Biochemist: The target is long-chain-fatty-acid--CoA ligase from an Ectothiorhodospiraceae bacterium.

Target sequence: MTADGYTKIVDRKKDMILVSGFNVYPNEIEEVIASHPGVLECAVIGVDDAKSGEAVKAFIVRKDQNLAAEDVIKFCGTQLTAYKVPKQIEFRTGLPKTNVGKILRRELRDEKKAAAA

Starting minibinder: SEKAAVLEALIRFNKEGDPLILLEMLEEARRRGFDERYIRIIERIIELGRQGRLTNEIFMSYIYYVLRQ

Predicted complex (target, then binder):
């Protein structure tokens, strides 16, 4: 078992992102993005990437409609090691959720998988 | 110098976000017989990254350690 007993990051194994063999937890990235004052909510998934195996993609619902992808990337870069910073950002008006308001990353992954097919 | 080469690799990794930079530096450091302190630091960063435990705070603490050598 890994010795990551500092904080139990409640990310499921299938939500984990592998960037050139380094493990990335979506919750860590989501917490940083959500702390930006221009962000209402966000979700992070891994997407296929030819060079790194997977890359980080963020879906963002804006609080500030003037927020640009570059602003989020710069903000993430101040708090995250660079391989965790999203390479792709997609702005949306809403995110798929359960009845109790939990964001459904699987639906976002399935959406991108279907679009790629 | 060894210190300069290791710092350059760490800074490039931090800027470019490519773990392969660290793997290449580790192989070079072993091949050239760098001081074990540098080899261990690179190894640990890679291990933490593979375990999903490499935070920015931890990474920066290793940069600081190397700077003080």
């Amino acid at each position: 078992m890994t010795a990551d007993g500092y904080t139990k990051i409640v990310d499921r194994k299938k939500d984990m992102i592998l960037v050139s063999g380094f493990n990335v937890y979506p919750n860590e990235i989501e917490e940083v993005i959500a702390s930006h004052p221009g962000v209402l909510e966000c979700a992070v998934i891994g997407v296929d990437d030819a060079k790194s195996g997977e890359a980080v993609k963020a879906f963002i619902v804006r609080k500030d409609q003037n927020l640009a992808a570059e602003d989020v990337i710069k903000f993430c870069g101040t708090q995250l090691t660079a391989y965790k910073v999203p390479k792709q950002i997609e702005f949306r008006t809403g995110l798929p959720k359960t009845n109790v308001g939990k964001i459904l990353r699987r639906e976002l992954r399935d959406e991108k998988k279907a679009a790629a097919a | 110098s060894e210190k300069a080469a290791v710092l350059e690799a760490l800074i490039r990794f931090n800027k470019e976000g490519d773990p392969l930079i660290l793997l290449e530096m580790l192989e070079e450091a072993r091949r050239r017989g760098f001081d074990e302190r540098y080899i261990r630091i690179i190894e640990r960063i890679i291990e933490l990254g593979r375990q999903g435990r490499l935070t920015n705070e931890i990474f920066m603490s290793y940069i600081y350690y190397v700077l003080r050598q």

Structural biologist: All the structures and outcomes here are computed predictions, and none has been confirmed by experiment.

Biochemist: Take N14V + G49D + Q51N. Binder N14 grazes target A82, G49 shares a backbone-to-backbone hydrogen bond with target N23, and Q51 brushes target N23 and Y25. What happens?

Structural biologist: The variant is computed to be strongly unfavorable, so the starting design stays. No reliable binding pose emerges. Aspartate may crowd the close backbone approach that glycine allows, though any of the three mutations could be responsible.

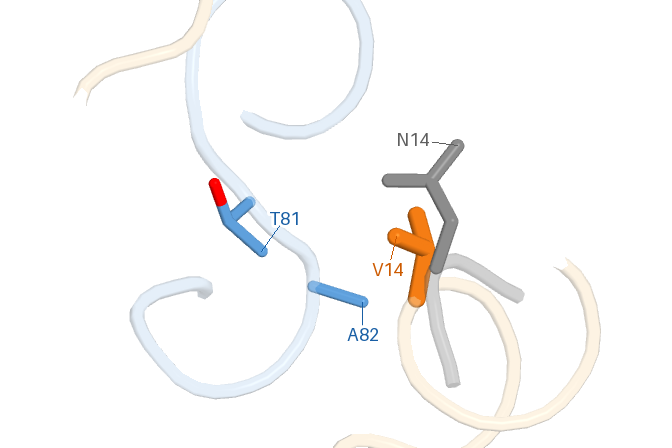
N14V is overlaid on the earlier pose near target T81 and A82, with the old side chain gray, the new one orange and target residues blue. These views use one predicted model apiece and draw its polar contacts as dashes; some don't hold up in repeat predictions, and the text doesn't count them.

Biochemist: What about E16K + G17M? Both original residues lightly touch target A82, and G17, in a loop, also skims target Y83.

Structural biologist: This pair is also computed to be very unfavorable and is dropped. The binder cannot be placed with confidence. Perhaps the turn after helix 1 needs glycine's flexibility, but the charge reversal could matter too.

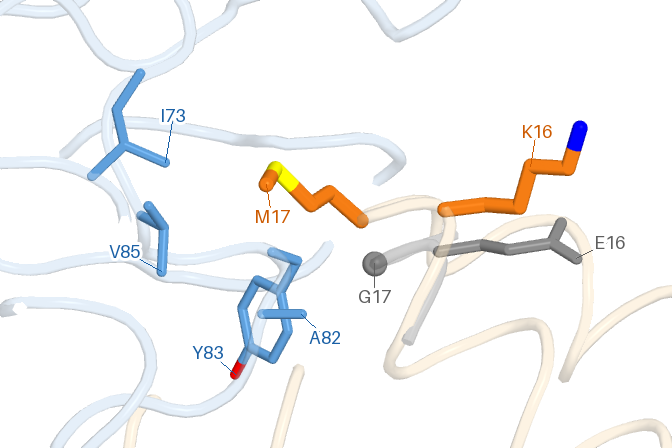
E16K + G17M is shown near target A82 and Y83.

Biochemist: In N14D + N56L, the first asparagine sits at the edge of target A82, and the second, on helix 4, rests against target L80. How does it fare?

Structural biologist: It is computed to be strongly favorable and becomes the best design so far. D14 still only grazes target A82, whereas L56 lies across target Q79, L80 and T81. Binder Q51 gains a backbone hydrogen bond to target Y25, while binder F13 loses its packing against target T81. Leucine's broader, nonpolar contact is the likeliest explanation, although N14D may contribute.

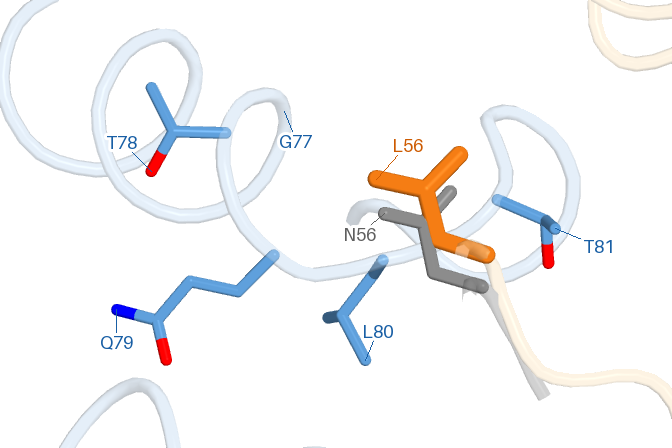
N56L is shown beside target Q79, L80 and T81.

Biochemist: And L20N + L56N + L67M? L20 leans on target S20, L56 covers target Q79 to T81, and L67 has no consistent contact.

Structural biologist: That combination is computed to be unfavorable and is set aside. N20 scarcely reaches target S20, and N56 keeps target Q79 and L80 but loses T81, which binder F13 regains. Reduced packing at either mutated contact could account for the decline.

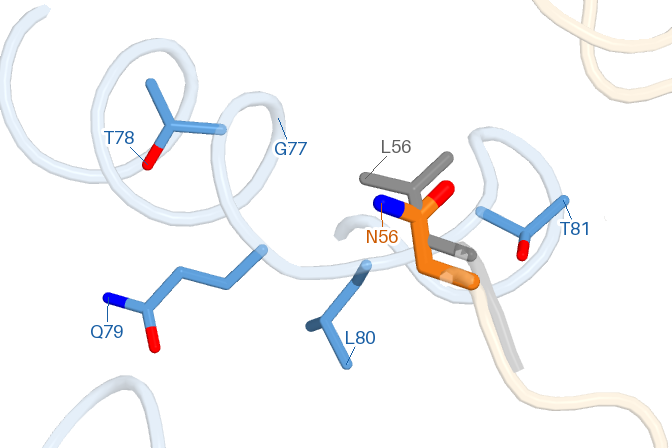
L56N appears with target residues G77 through T81.

Biochemist: Consider L22V + G49M + L56T. Binder L22 packs against target F22, G49 bonds to the backbone of target N23, and L56 spans target Q79 to T81.

Structural biologist: Together they are computed to be highly unfavorable, and none is kept. Without a trustworthy pose, I can only suggest that the shorter valine and threonine weaken the packing, or that methionine obstructs the backbone pairing.

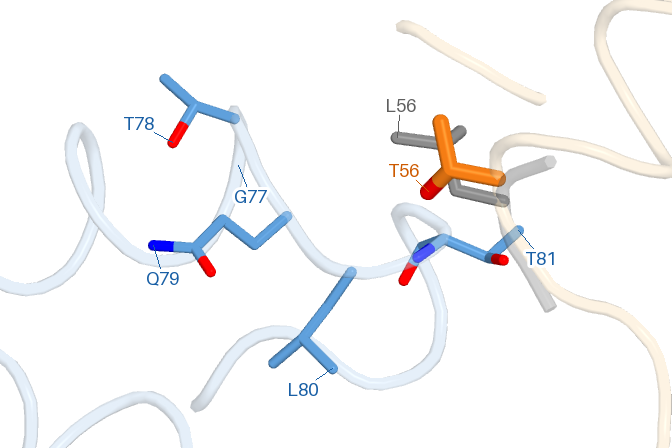
L56T is drawn near target Q79, L80 and T81.

Biochemist: How about P19I + G52Y? P19, on helix 2, nestles against target V19, S20, F22 and Y83, while loop residue G52 just reaches target N23 and Y25.

Structural biologist: The effect is computed to be strongly unfavorable, so both original residues stay. The docking becomes uncertain. Proline's compact ring may fit that patch while organizing the start of its helix, and the loop may also struggle to hold a tyrosine.

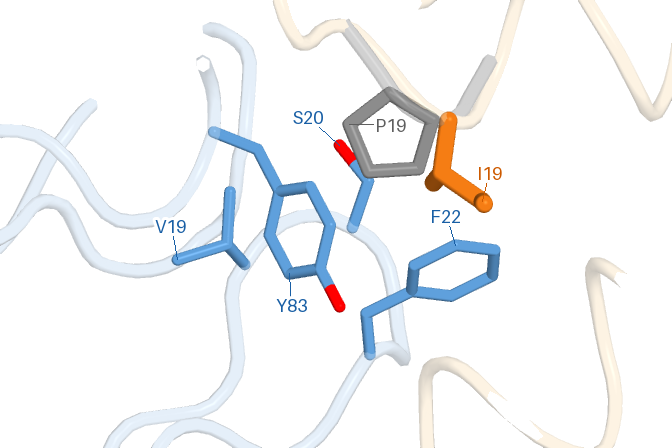
P19I is overlaid on the earlier pose among target V19, S20, F22 and Y83.

Biochemist: What does L23Y + E47D do? Binder L23, on helix 2, makes glancing contact with target S20, and E47 has no regular partner on the target.

Structural biologist: It is computed to be favorable, and both mutations carry forward. Y23 hydrogen bonds to the backbone of target S20 and packs against target F22, while D47 stays out of contact. Tyrosine plausibly helps by offering a ring to the phenylalanine and a hydroxyl to the loop backbone, though its effect is not isolated.

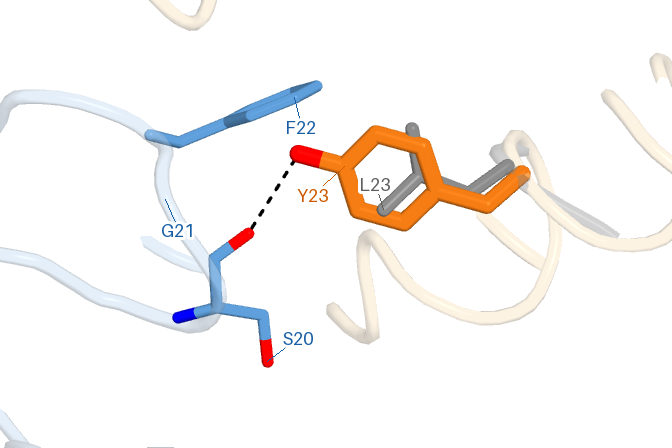
L23Y is shown with target S20, G21 and F22.

Biochemist: Then K15R + E57R? K15 brushes target A82, and E57 makes no lasting contact.

Structural biologist: This variant is computed to be about neutral and is not adopted. Neither arginine steadily engages the target, which probably explains why so little changes.

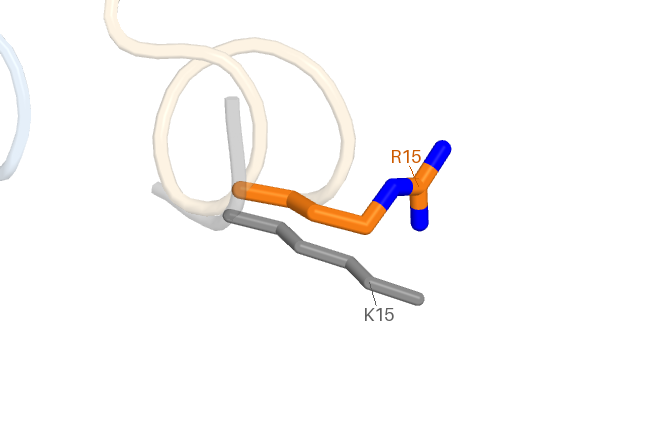
K15R is shown with no target residue close enough to draw.

Biochemist: Take Y23F + L54N. Y23 bonds to target S20 and lies against target F22. Loop residue L54 rests on target Y83 and makes a backbone hydrogen bond to target K84.

Structural biologist: The pair is computed to be unfavorable by a wide margin and is discarded. F23 keeps the packing but, lacking a hydroxyl, loses the hydrogen bond. N54 keeps its backbone bond but loses target Y83, and binder R50 stops packing against target F22. Both the missing hydroxyl and the poorer cover of the target's aromatic rings may be costly.

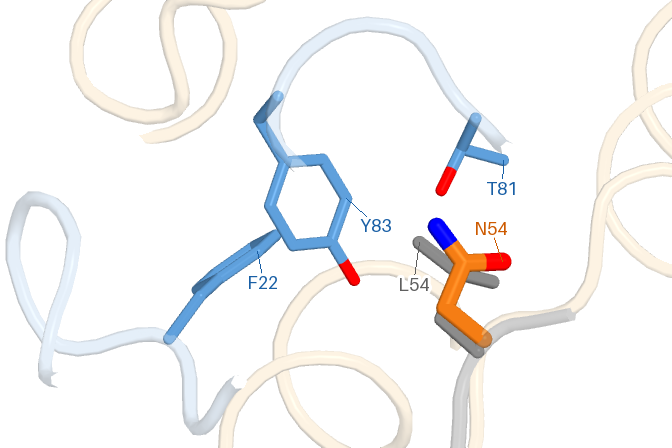
L54N appears beside target F22, T81 and Y83.

Biochemist: What of E57R + S61A? Both positions are on helix 4, and neither residue touches the target consistently.

Structural biologist: These are computed to be essentially neutral, so the best design so far stands. The replacements make no steady contact either, suggesting that these positions matter little to the interface.

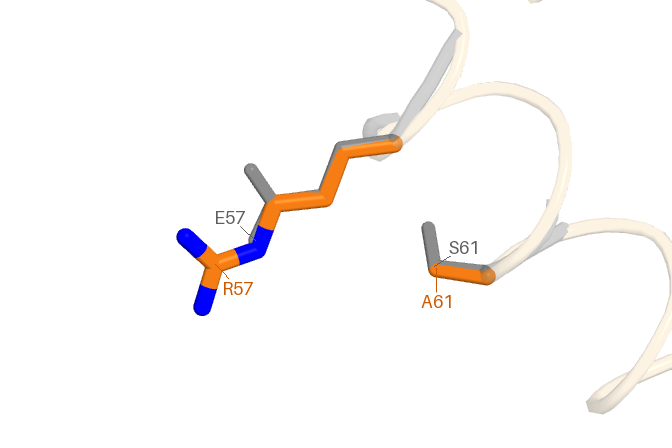
E57R + S61A is shown with no target residue near enough to include.

Biochemist: And Y23F + G52S? Y23 engages target F22 and the backbone of target S20, while G52 skims target N23 and Y25.

Structural biologist: The result is computed to be strongly unfavorable, with no dependable pose, and neither mutation stays. Both variants containing Y23F fare badly, which points toward the hydroxyl, but each also changes a loop residue. Here serine might resist a backbone shape that glycine adopts easily.

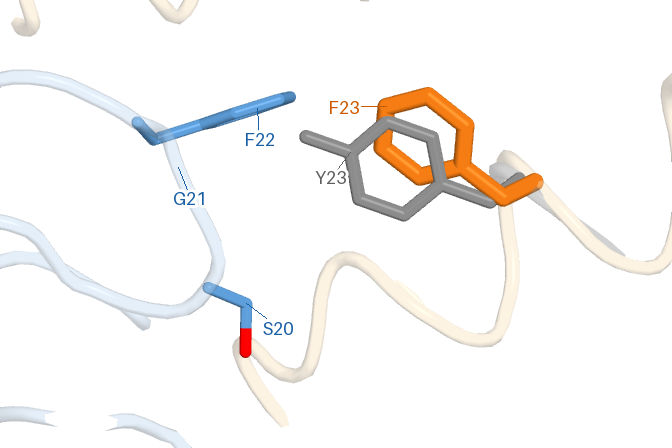
Y23F is overlaid on the earlier pose by target S20, G21 and F22.

Biochemist: How does D14L + G17V + I45W compare? The existing contacts are all light: D14 with target A82, G17 with target A82 and Y83, and I45 with target F22.

Structural biologist: Against the best design so far, it is computed to be very unfavorable and is dropped. The binder's placement is too uncertain for contacts to explain why. Valine might strain the glycine loop, or the bulky tryptophan might disturb the binder's own packing.

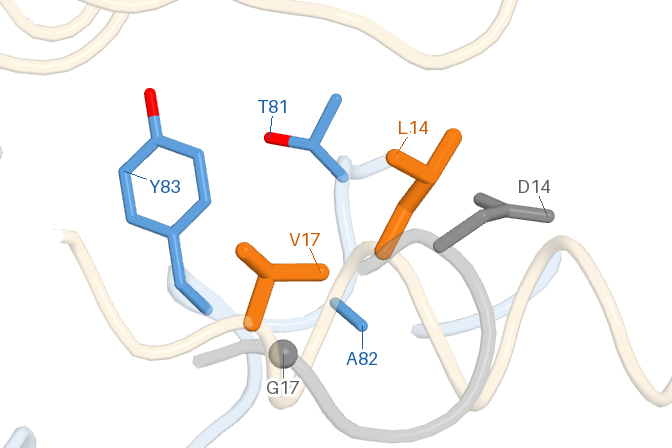
D14L + G17V is laid onto the earlier pose near target T81, A82 and Y83.

Biochemist: Y23L + L56N restores two starting residues. At present Y23 meets target S20 and F22, and L56 covers target Q79 to T81. What follows?

Structural biologist: The double reversion is computed to be strongly unfavorable, so Y23 and L56 remain. L23 merely grazes target S20. N56 trades leucine's packing for a backbone hydrogen bond to target T81, which binder F13 also touches again. Those gains apparently cannot replace the lost contacts, supporting the value of Y23 and L56 taken together.

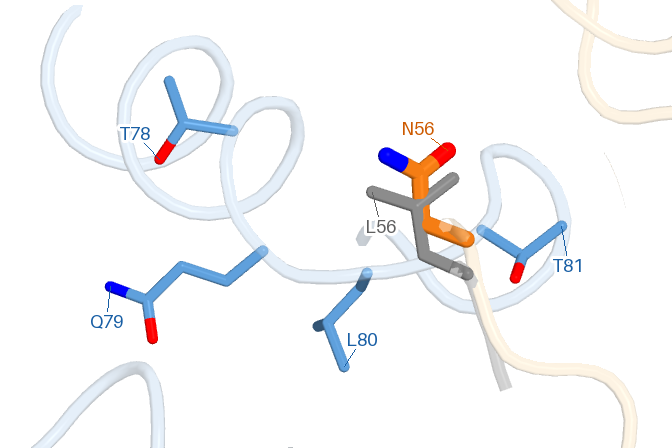
L56N is drawn with target T78, Q79, L80 and T81.

Biochemist: What about L20N + M25K + R40S? Binder L20 sits against target S20, while M25 and R40 have no persistent contact.

Structural biologist: This set is computed to be favorable, and all three join the best design so far. N20 hydrogen bonds to target S20, while K25 and S40 stay clear of the interface. An amide seems a better partner than leucine for a polar serine. The earlier variant with L20N lacks this bond and loses ground, so any benefit may depend on context, perhaps on Y23 and L56. The other two mutations could also contribute.

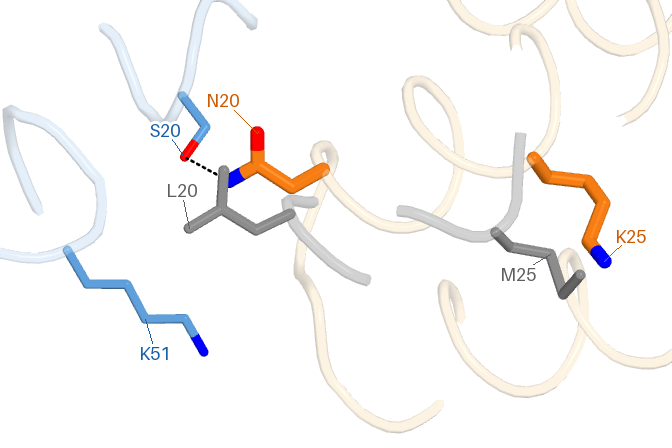
L20N + M25K is shown with target S20 and K51.

Biochemist: Consider N20L + Y23L + S40R. N20 and Y23 both hydrogen bond to target S20, Y23 also meets target F22, and S40 has no steady partner.

Structural biologist: Reverting them is computed to be unfavorable, and the design stays as it is. L20 packs against target S20, L23 hardly reaches it, and R40 adds no contact. Losing both hydrogen bonds and the ring contact is the probable cost.

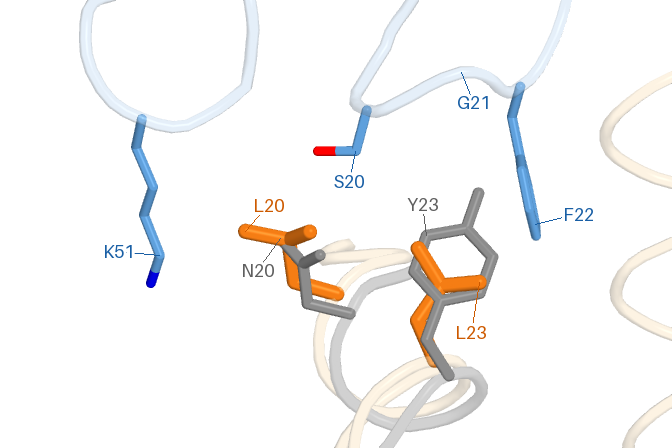
N20L + Y23L appears near target S20, G21, F22 and K51.

Biochemist: And D14M + D18V + G49W? D14 brushes target A82, loop residue D18 forms a salt bridge with target K51, and G49 pairs with the backbone of target N23.

Structural biologist: The variant is computed to be highly unfavorable and is not kept. No convincing complex is predicted. Valine cannot form the salt bridge, and tryptophan may block the backbone pairing. Crowding would also fit the results with aspartate and methionine at binder position 49, though none comes alone.

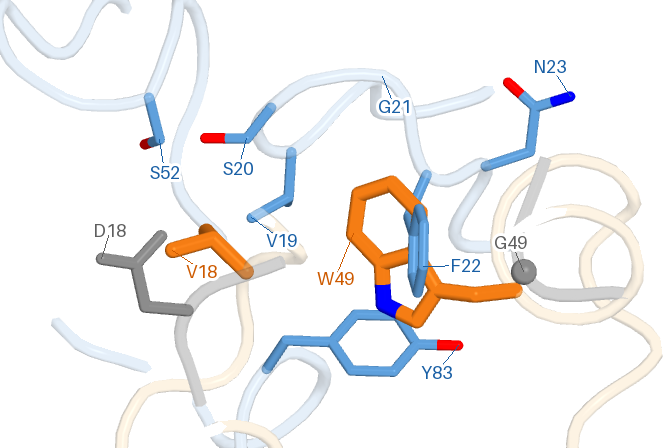
D18V + G49W is overlaid on the earlier pose beside target V19 through N23.

Biochemist: What happens with P19N + I46L + R50Q? All three original residues press against target F22. P19 also contacts target V19 and S20, and R50 makes a backbone hydrogen bond to target N23.

Structural biologist: These mutations are computed to be strongly unfavorable and are left out. The pose is unreliable, so the new contacts are unknown. Reshaping three neighbors of target F22 at once may dismantle the pocket around its ring.

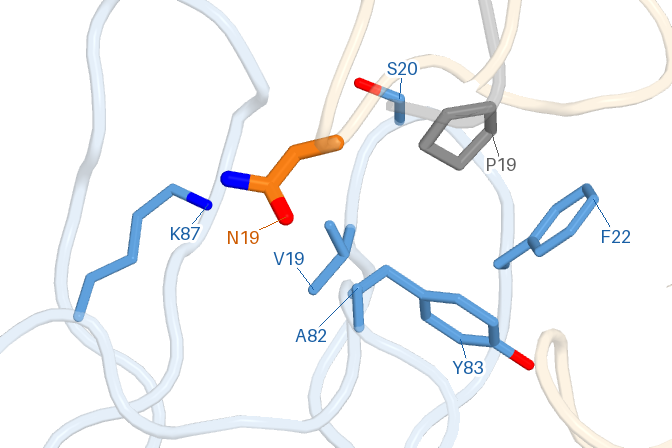
P19N is laid onto the earlier pose near target V19, S20, F22 and Y83.

Biochemist: Which design is best overall?

Structural biologist: The one carrying N14D + L20N + L23Y + M25K + R40S + E47D + N56L. Relative to the start, it is computed to be strongly favorable, and its interface is predicted with confidence.

Its sequence is: SEKAAVLEALIRFDKEGDPNILYEKLEEARRRGFDERYISIIERIIDLGRQGRLTLEIFMSYIYYVLRQ

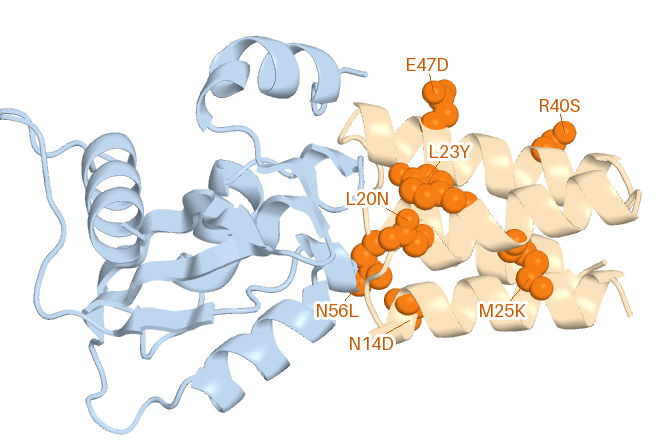
The whole final complex shows the target in pale blue and the binder in pale orange, with side chains that differ from the start as orange spheres.

Biochemist: So what does this target want from a binder?

Structural biologist: The predictions favor a largely nonpolar pocket around target F22, built from binder F13, P19, L22, Y23, I46 and the long side chain of R50. Hydrophobic residues extend that surface: binder F13 and L54 cover target Y83, L56 spans target Q79 to T81, and F59 meets target T81.

Around this packing, they favor matched polar groups. Binder Y23 and, in this context, N20 hydrogen bond to target S20, and acidic D18 pairs with target K51. Backbone hydrogen bonds join binder G49 and R50 to target N23, and binder L54 to target K84.

They discourage replacing binder P19 or the glycines at 17, 49 and 52, removing the hydroxyl of Y23, or putting small polar residues at 54 and 56. These warnings are inferred from combined mutations, so individual blame is uncertain. The changes tried at binder positions 15, 57 and 61 make little difference. Predicted binding is best when the target's aromatic rings stay covered and its loop around S20 has hydrogen-bonding partners.